The target is acyl carrier protein from Corynebacterium.

Target sequence: MEISREAQEKLARALGGGSSDDQSESAADAVEDVTTLGRIARIIEDVSGVDKEVVTAESDLTADLDLSSVSLIEISVKMEDALRVRIEDEDIWSAKTVSDLVDLAENPKGSSPA

Starting binder sequence: SFEERTAREIRRRVVKILANAPEEIEIGQRTLKRLKRFVKENLSPFVAKIMMRLLEEAERIVRAVKEANN

Here is the predicted structure of the unmutated complex.
């Protein structure tokens, strides 16, 4: 239902006093927006146009979401900026699912021993 | 082909980066830097040269926008 999705976005913006962070879609969506998974799903949607509702932790980045390497690069940069983490190119190439991206954001593994 | 699809997507991303540069300068600069590394490591030398020229030109434009916003 394309109309209901657009109406949801406009309604959330109007009811939230002009802030997208003050959304009213549902309590589950509000929790998703503050979780690492939810924030990554929003970034994926922003970069690629993939609907964040189809993004799950088990989603395969290429097979399920059809994300190209170029898209993943932009996603990684936006993740670094929004989540304040460092992500190495090798970590992006090793990621297969969205949960792998969540792991990168929550457990940065790129540190080398000195 | 993979290289043709990749080159087309890089061009599209460069356009988006340039359009967003006034508000997302640092994101744009980091994305361009990573695209340059990706291109060097994953595309044939001929396609990589073409893409590197595009990416380097985009970096110059983003820098000019950054200086104008300074």
């Amino acid at each position: 239902m394309e109309i209901s999705r657009e109406a949801q976005e406009k309604l959330a913006r109007a009811l939230g006093g002009g802030s997208s962070d003050d959304q009213s879609e549902s309590a589950a969506d509000a929790v998703e927006d503050v979780t690492t998974l939810g924030r990554i799903a929003r970034i994926i949607e922003d970069v690629s146009g993939v609907d964040k509702e189809v993004v799950t932790a088990e989603s395969d980045l290429t097979a399920d979401l059809d994300l190209s390497s170029v898209s993943l690069i932009e996603i990684s940069v936006k993740m670094e900026d929004a989540l304040r983490v460092r992500i190495e190119d090798e970590d992006i190439w090793s990621a297969k699912t969205v949960s792998d991206l969540v792991d990168l954001a929550e457990n940065p593994k790129g540190s080398s021993p000195a | 082909s993979f290289e043709e699809r990749t080159a087309r997507e890089i061009r599209r991303r460069v356009v988006k980066i340039l359009a967003n540069a006034p508000e997302e300068i640092e994101i744009g600069q980091r994305t361009l830097k990573r695209l340059k590394r990706f291109v060097k490591e994953n595309l044939s030398p001929f396609v990589a040269k073409i893409m590197m020229r595009l990416l380097e030109e985009a970096e110059r434009i983003v820098r000019a926008v950054k200086e104008a916003n300074n």

Everything below about structure and binding is a computer prediction; none of it has been tested in an assay.

What happens when an acid on the binder's first helix becomes a base? The swap is p.Glu9Arg, made on the starting design, which serves as the first template: the best design so far. Glu9 hydrogen-bonds to the target's Ser68 and packs against its Val70. The variant scores far below the template, which stays as it is. The model no longer settles on a trustworthy pose, so Arg9's contacts can't be read. A likely reason is that a long, positively charged chain replaces glutamate beside Ser68 and Val70.

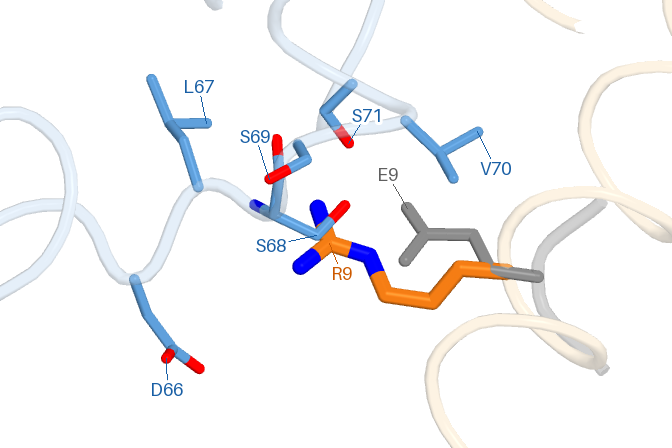
p.Glu9Arg on the earlier design's pose: old side chain gray, new one orange, target residues including Ser68 and Val70 blue. These views use one predicted model apiece and draw its polar contacts as dashes; the description keeps to bonds found in a majority of the models.

Can two arginines on helix 2 give way to greasy side chains? The variant is p.Arg30Met/p.Arg34Ile. Arg30 packs on the target's Val77 and forms a salt bridge with its Glu80. Arg34 packs on Ile73 and Val77, hydrogen-bonds to Ser76 and the backbone of Ile87, and pairs with the acids Glu80 and Asp89. The variant is predicted to bind far more weakly, so both arginines stay. No reliable pose emerges. Losing two positive charges opposite acids probably hurts, though the pair can't say which swap matters more.

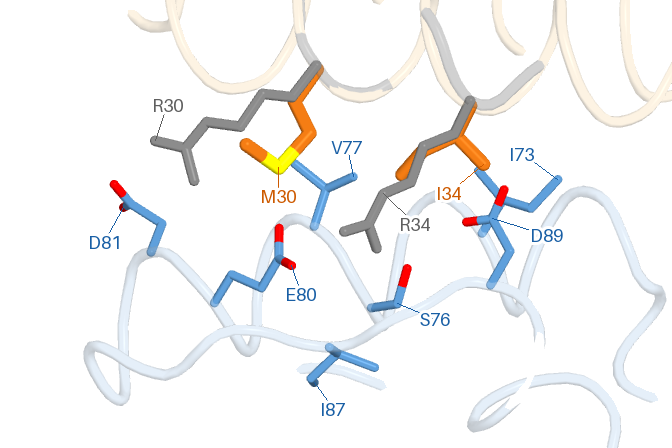
p.Arg30Met/p.Arg34Ile on the earlier design's pose, with the target's Val77, Glu80 and Asp89 among the residues drawn.

Would aromatic rings serve at positions 34 and 38? Here p.Arg34His meets p.Phe38Trp, also on helix 2. Arg34 has the broad set of contacts just described, while Phe38 packs on the target's Ser69, Ile73 and Trp93. The modelled interaction gets weaker, and the template is kept. Trp38 holds all three of its predecessor's contacts, but His34 keeps only packing on Ile73 and a hydrogen bond to Asp89. The thinner contacts at 34 may explain the drop, although the swaps aren't separated.

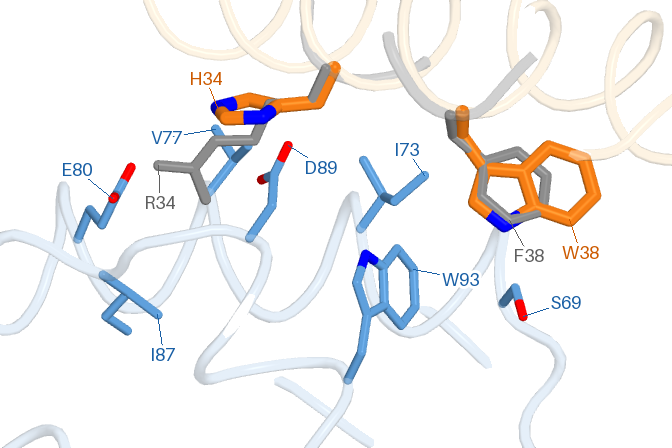
p.Arg34His/p.Phe38Trp beside the target's Ile73, Asp89 and Trp93.

Does position 9 accept a large aromatic residue? The swap is p.Glu9Tyr, replacing the glutamate that touches the target's Ser68 and Val70. This variant lands far below the template, so Glu9 remains. Again the predicted pose is too uncertain to interpret contact by contact. Tyrosine can hydrogen-bond, but it is bulkier than glutamate and lacks its charge; either difference could count here.

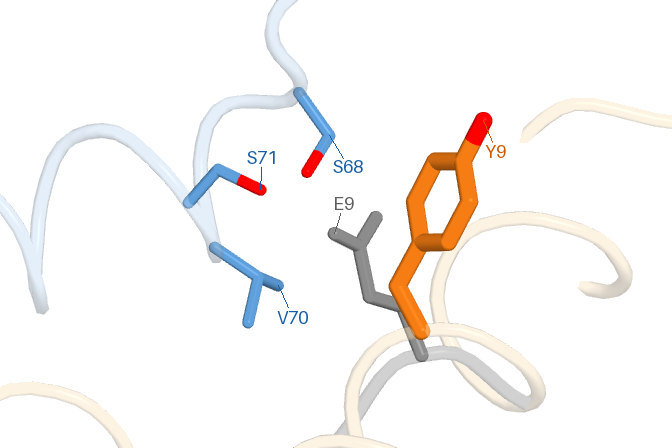
p.Glu9Tyr near the target's Ser68, Val70 and Ser71.

And what of tryptophan at position 30? With p.Arg30Trp, a flat aromatic side chain takes the place of the arginine that packs on the target's Val77 and pairs with Glu80. It is predicted to bind far more weakly, and Arg30 is retained. There is no dependable pose to read. Trp30 could offer a greasy surface to Val77, but it carries no charge for Glu80, which is a plausible cause of the loss.

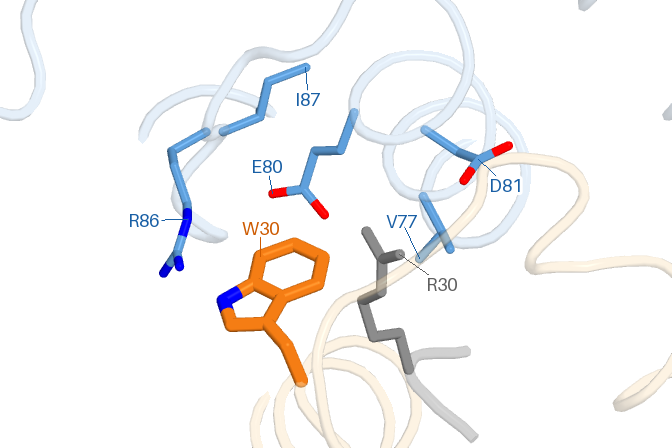
p.Arg30Trp on the earlier design's pose, with the target's Val77, Glu80 and Asp81 among the residues drawn.

What if one helix 2 residue turns greasier while another keeps its charge in a different form? The variant is p.Thr31Ile/p.Arg34Lys. Thr31 packs on the target's Glu74; Arg34 has its many contacts around Ile73, Val77 and Asp89. The variant scores above the template, and both swaps are carried forward. Ile31 now reaches Val77 as well as Glu74. Lys34 keeps its packing and the Asp89 salt bridge but loses the links to Ser76, Glu80 and Ile87. Added greasy contact at 31 may help, but the credit can't be divided.

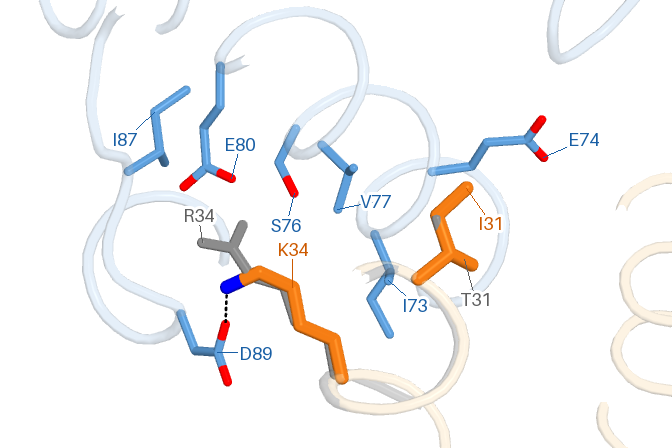
p.Thr31Ile/p.Arg34Lys near the target's Ile73, Glu74, Val77 and Asp89.

Does arginine do better at 34 when its neighbor is proline? The variant is p.Lys33Pro/p.Lys34Arg. Lys33 has no steady contact with the target, while Lys34 packs on Ile73 and Val77 and pairs with Asp89. The result falls far below the template, which keeps both lysines. Arg34 actually regains its bonds to Ser76, Glu80 and the backbone of Ile87, so missing contacts there aren't the problem. Proline tends to disrupt the middle of a helix, and that is the likelier culprit.

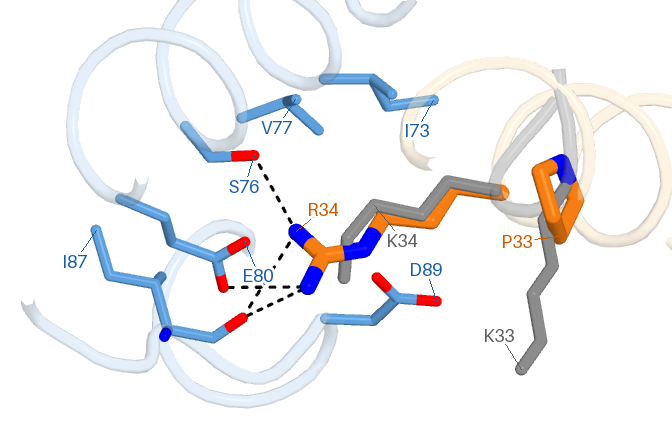
p.Lys33Pro/p.Lys34Arg with the target's Ser76, Glu80, Ile87 and Asp89 among the residues drawn.

How much does helix 1 need its polar side chains at 6 and 9? In p.Thr6Val/p.Glu9Ala, Thr6 makes only slight contact with the target's Val70, whereas Glu9 packs on Val70 and hydrogen-bonds to Ser68. The modelled interaction gets much weaker, and neither swap is kept. Val6 touches the target as lightly as before. Ala9 still packs on Val70, but the bond to Ser68 is gone, as alanine has no polar group to make it. That loss is a reasonable suspect, though the swaps came together.

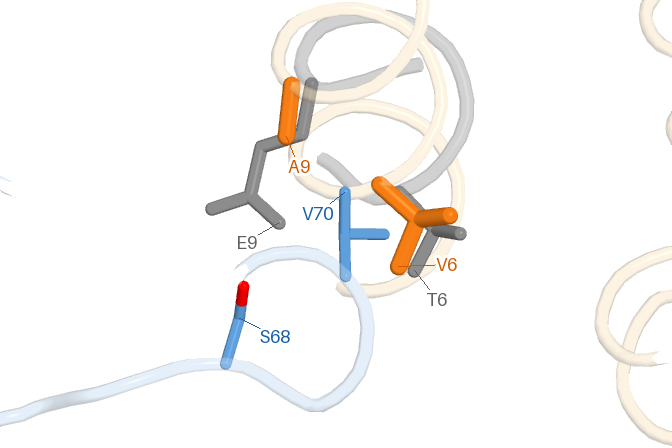
p.Thr6Val/p.Glu9Ala beside the target's Ser68 and Val70.

Can histidine replace a lysine on helix 1 while isoleucine replaces a phenylalanine on helix 2? The variant is p.Lys16His/p.Phe38Ile. Lys16 hydrogen-bonds to the backbone of the target's Asp46 and pairs with Glu74, though it also sits near the like-charged Lys78. Phe38 packs on Ser69, Ile73 and Trp93. The variant is predicted to bind far more weakly, and the template stands. Ile38 keeps its three partners, but His16 has no steady contact. The vanished Lys16 bonds probably matter, with any share from position 38 left unknown.

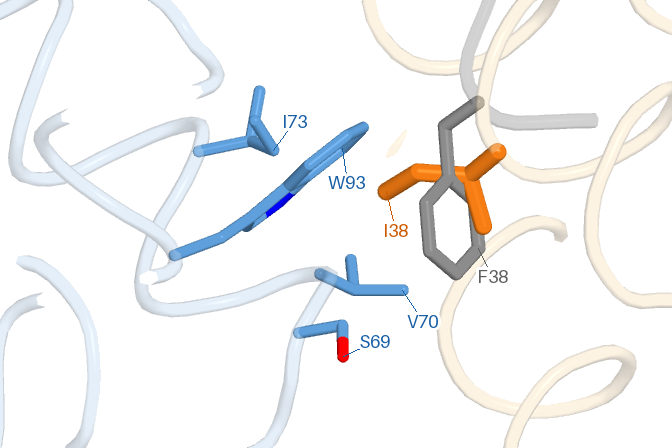
The p.Phe38Ile part of the variant, beside the target's Ser69, Ile73 and Trp93.

What does histidine do at position 34 by itself? The swap p.Lys34His replaces a lysine that packs on the target's Ile73 and Val77 and pairs with Asp89. It scores below the template, so Lys34 stays. His34 packs on Ile73 and hydrogen-bonds to Asp89, but no longer touches Val77; the binder's Leu35 gains contact with Val70. Histidine is neither reliably charged nor truly greasy, so it may satisfy neither the acid nor the hydrophobic patch.

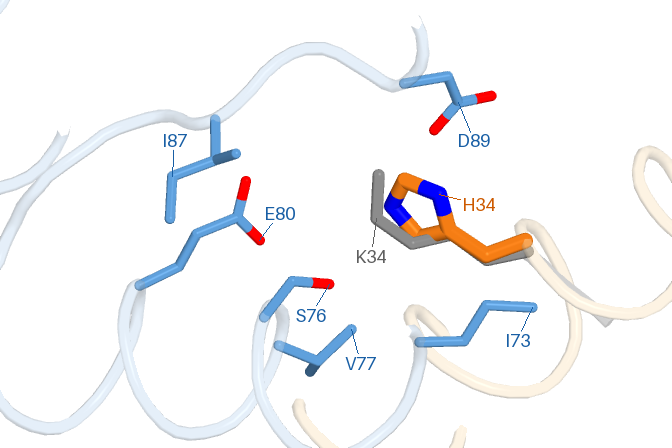
p.Lys34His near the target's Ile73, Val77 and Asp89.

Can residues at the two ends of helix 1 make a difference? The variant is p.Phe2Tyr/p.Glu23Tyr, and neither original residue has a steady target contact. It is predicted to bind more tightly than the template, and both tyrosines are carried forward. Tyr2 makes only a slight contact with the target's Ser69, and Tyr23 still makes none. These contacts don't explain the gain, nor does the pair show which tyrosine is responsible.

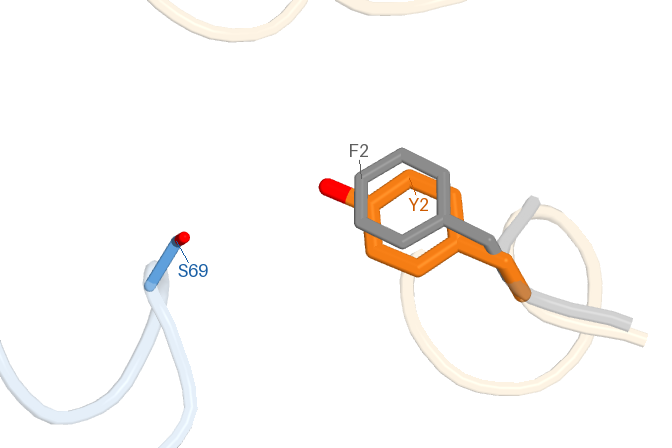
The p.Phe2Tyr part of the variant, near the target's Ser69.

Is a shorter acid enough at 9, with a greasy ring at 37? The variant is p.Glu9Asp/p.Arg37Phe. Glu9 has its usual Ser68 and Val70 contacts, and Arg37, on helix 2, forms a salt bridge with the target's Asp89. The modelled interaction gets weaker, so the template is unchanged. Asp9 preserves both contacts, while Phe37 only grazes Asp89. Elsewhere, the binder's Arg5 gains a salt bridge with Asp66. Loss of the charge pair at 37 is the clearest visible cost, but Asp9 isn't cleared of blame.

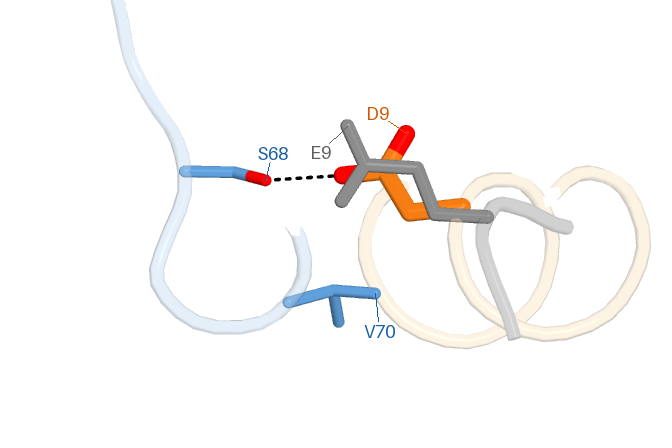
The p.Glu9Asp part of the variant, beside the target's Ser68 and Val70.

Do smaller polar residues suit positions 27 and 37? In p.Ile27Thr/p.Arg37Asn, the starting pair on helix 2 is Ile27, which packs on the target's Asp81, and Arg37, which pairs with Asp89. The variant falls below the template, and both residues stay. Thr27 forms a hydrogen bond with Asp81, and the binder's Arg30 gains a salt bridge with that same acid. Asn37, being uncharged, leaves only a faint contact with Asp89, which may outweigh those gains; the two swaps remain tangled.

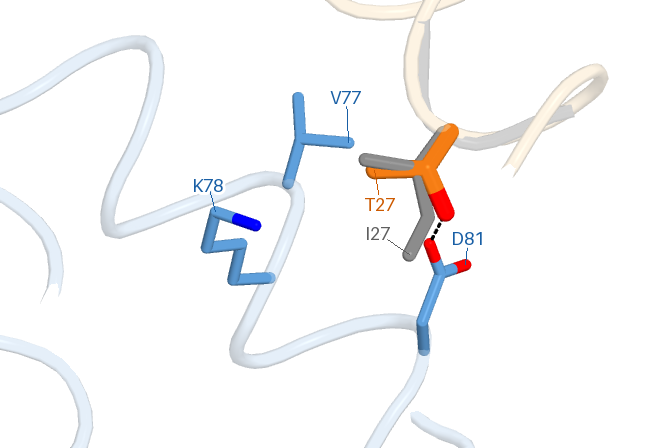
The p.Ile27Thr part of the variant, near the target's Val77, Lys78 and Asp81.

Must position 34 be polar at all? The swap is p.Lys34Ile. In the current template, Lys34 packs on the target's Ile73 and Val77, hydrogen-bonds to the backbone of Ile87 and pairs with Asp89. The variant scores level with the template, and Lys34 is kept. Ile34 packs only on Ile73, but the binder's Arg30 picks up the Ile87 backbone bond and Leu35 reaches Val70. Those new contacts, along with a greasy side chain facing Ile73, may make up for the missing charge.

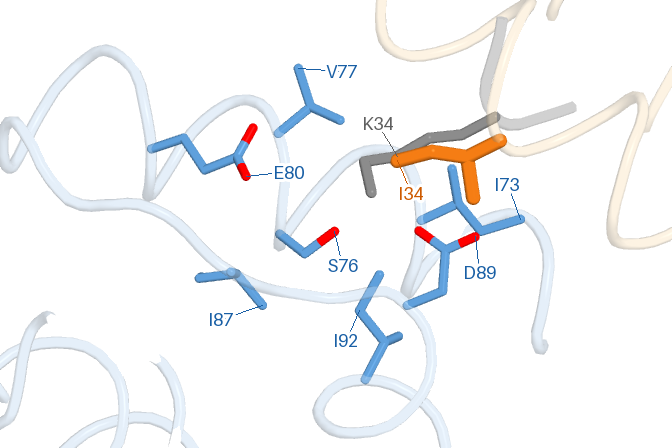
p.Lys34Ile with the target's Ile73, Val77, Ile87 and Asp89 among the residues drawn.

What if the charge at position 13 disappears? The swap p.Arg13Leu affects a helix 1 arginine that packs on the target's Val70 and forms a salt bridge with Glu74. This variant scores above the template, and Leu13 is carried forward. The leucine packs on both Val70 and Glu74 without the salt bridge. Since this is a single swap, the predicted gain belongs to it; a greasy side chain probably suits Val70 better than a charged one.

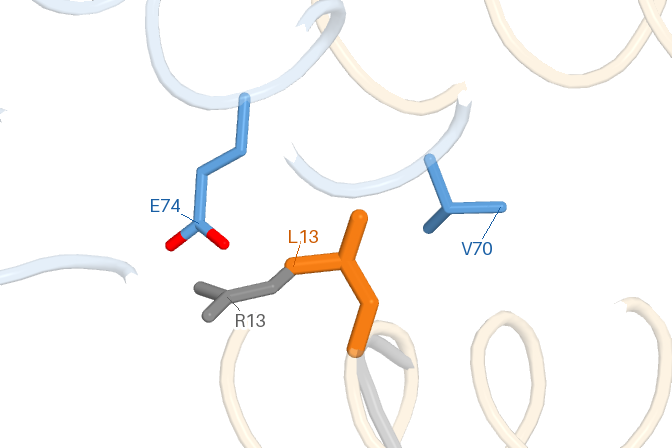
p.Arg13Leu beside the target's Val70 and Glu74, with the old binder laid onto the new pose.

Could histidine at 13 combine packing with a polar bond? The swap p.Leu13His replaces the new leucine, which packs on the target's Val70 and Glu74. It is predicted to bind more weakly, so Leu13 remains. His13 keeps both packing contacts and even adds a hydrogen bond to Glu74. The extra bond evidently doesn't compensate in the model, perhaps because histidine is more polar than leucine beside Val70.

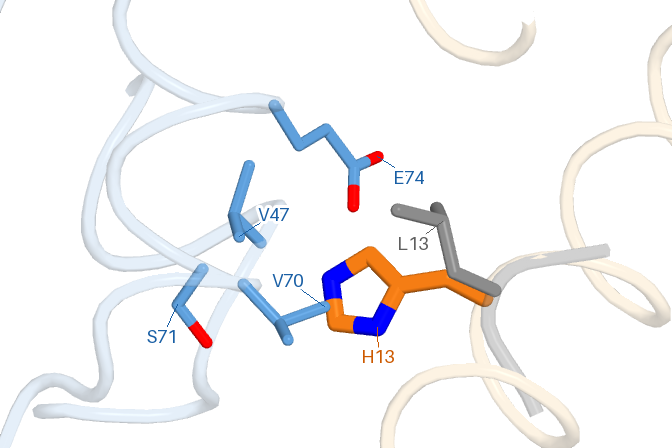
p.Leu13His near the target's Val70 and Glu74.

How does helix 2 take a proline near its beginning? The swap is p.Ile25Pro, at a residue with no steady contact with the target. The prediction is essentially unchanged, and the template keeps Ile25. Pro25 has no steady contact either. Proline is often tolerated in the first turn of a helix, which would fit this neutral result.

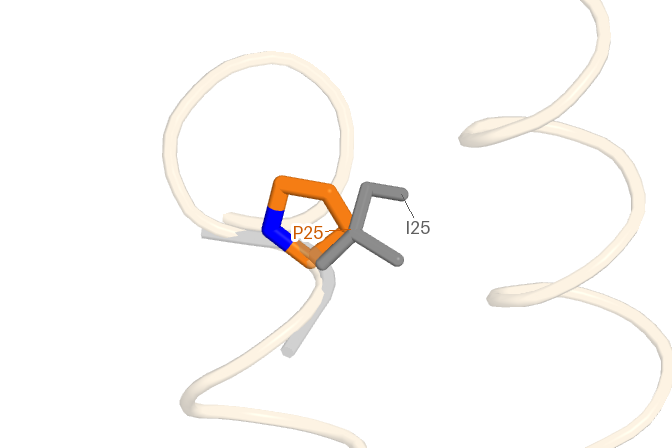
p.Ile25Pro, with no target residue close enough to be drawn.

Does tyrosine at 9 fare differently on the current template, with valine at 6? The variant is p.Thr6Val/p.Glu9Tyr. Thr6 only brushes the target's Val70; Glu9 packs there and hydrogen-bonds to Ser68. The modelled interaction gets weaker, and neither swap is adopted. This time there are contacts to read: Tyr9 packs on Ser68 and Val70, and Val6 touches Val70 as slightly as threonine did. Packing without the Ser68 hydrogen bond seems a poor exchange, though valine's effect isn't isolated.

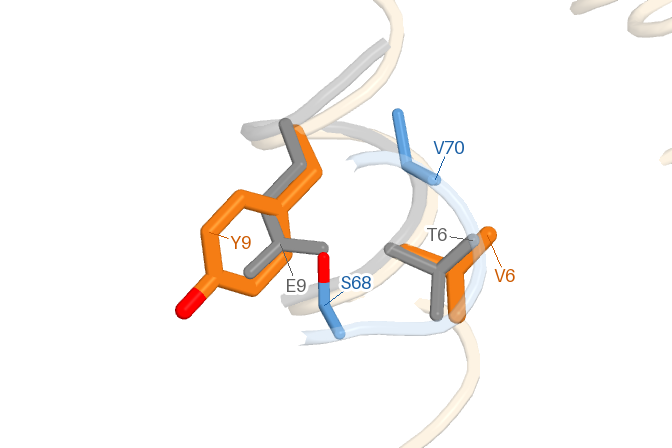
p.Thr6Val/p.Glu9Tyr beside the target's Ser68 and Val70.

How much of leucine's bulk is needed at 13? The swap p.Leu13Ala trims the side chain that packs on the target's Val70 and Glu74. The variant comes out about even with the template, and Leu13 stays. Ala13 touches only Glu74, but the binder's Leu35 now packs on Val70, Lys16 hydrogen-bonds to the backbone of Val47, and Glu24 pairs with Lys78. These contacts may cover for the lost bulk, while alanine keeps the position nonpolar.

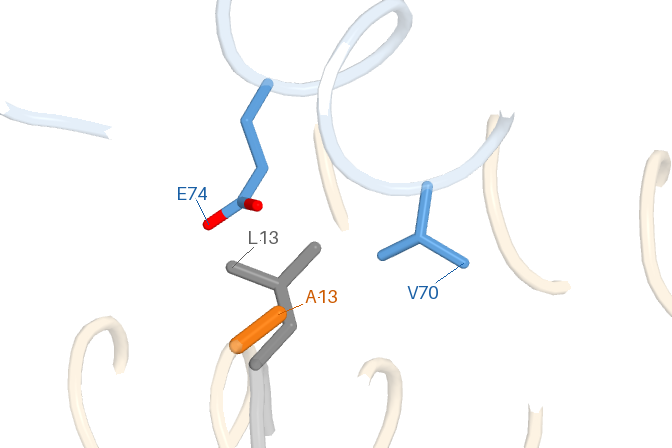
p.Leu13Ala beside the target's Val70 and Glu74.

The best design overall is therefore the template carrying p.Phe2Tyr/p.Arg13Leu/p.Glu23Tyr/p.Thr31Ile/p.Arg34Lys, which scores far above the starting design.

Final binder sequence: SYEERTAREIRRLVVKILANAPYEIEIGQRILKKLKRFVKENLSPFVAKIMMRLLEEAERIVRAVKEANN

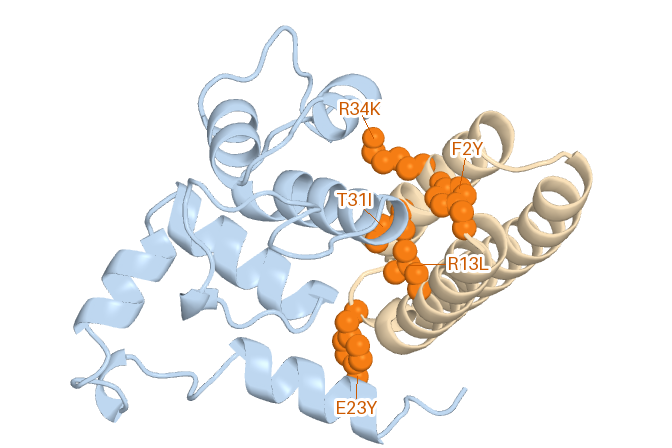
The whole final complex, target pale blue and binder pale orange, with the changed side chains as orange spheres.

What does this target want from a binder? The predictions favor two helices that mix greasy contacts with well-placed charges. On helix 1, glutamate at 9 is the best choice tried, touching the target's Ser68 and Val70; arginine and tyrosine each lose ground there as single swaps. Position 13 favors a nonpolar side chain: leucine beats arginine and histidine, and alanine matches it. Lys16, which pairs with Glu74, looks worth keeping, but its only test also changed Phe38.

On helix 2, Arg30 faces Glu80, and tryptophan is a poor substitute. Isoleucine at 31 adds contact with Val77, though its benefit was never separated from that of Lys34. Position 34 accepts lysine or isoleucine about equally, while histidine does worse. Arg37 appears useful opposite Asp89, and Ile27 and Phe38 supply packing, but the evidence for all three comes from paired swaps.

The predictions advise against removing the positive charge at 30, putting histidine at 13 or 34, and, more tentatively, placing proline in the middle of helix 2. The tyrosines at 2 and 23 are worth keeping as a pair, even though their contacts don't show why.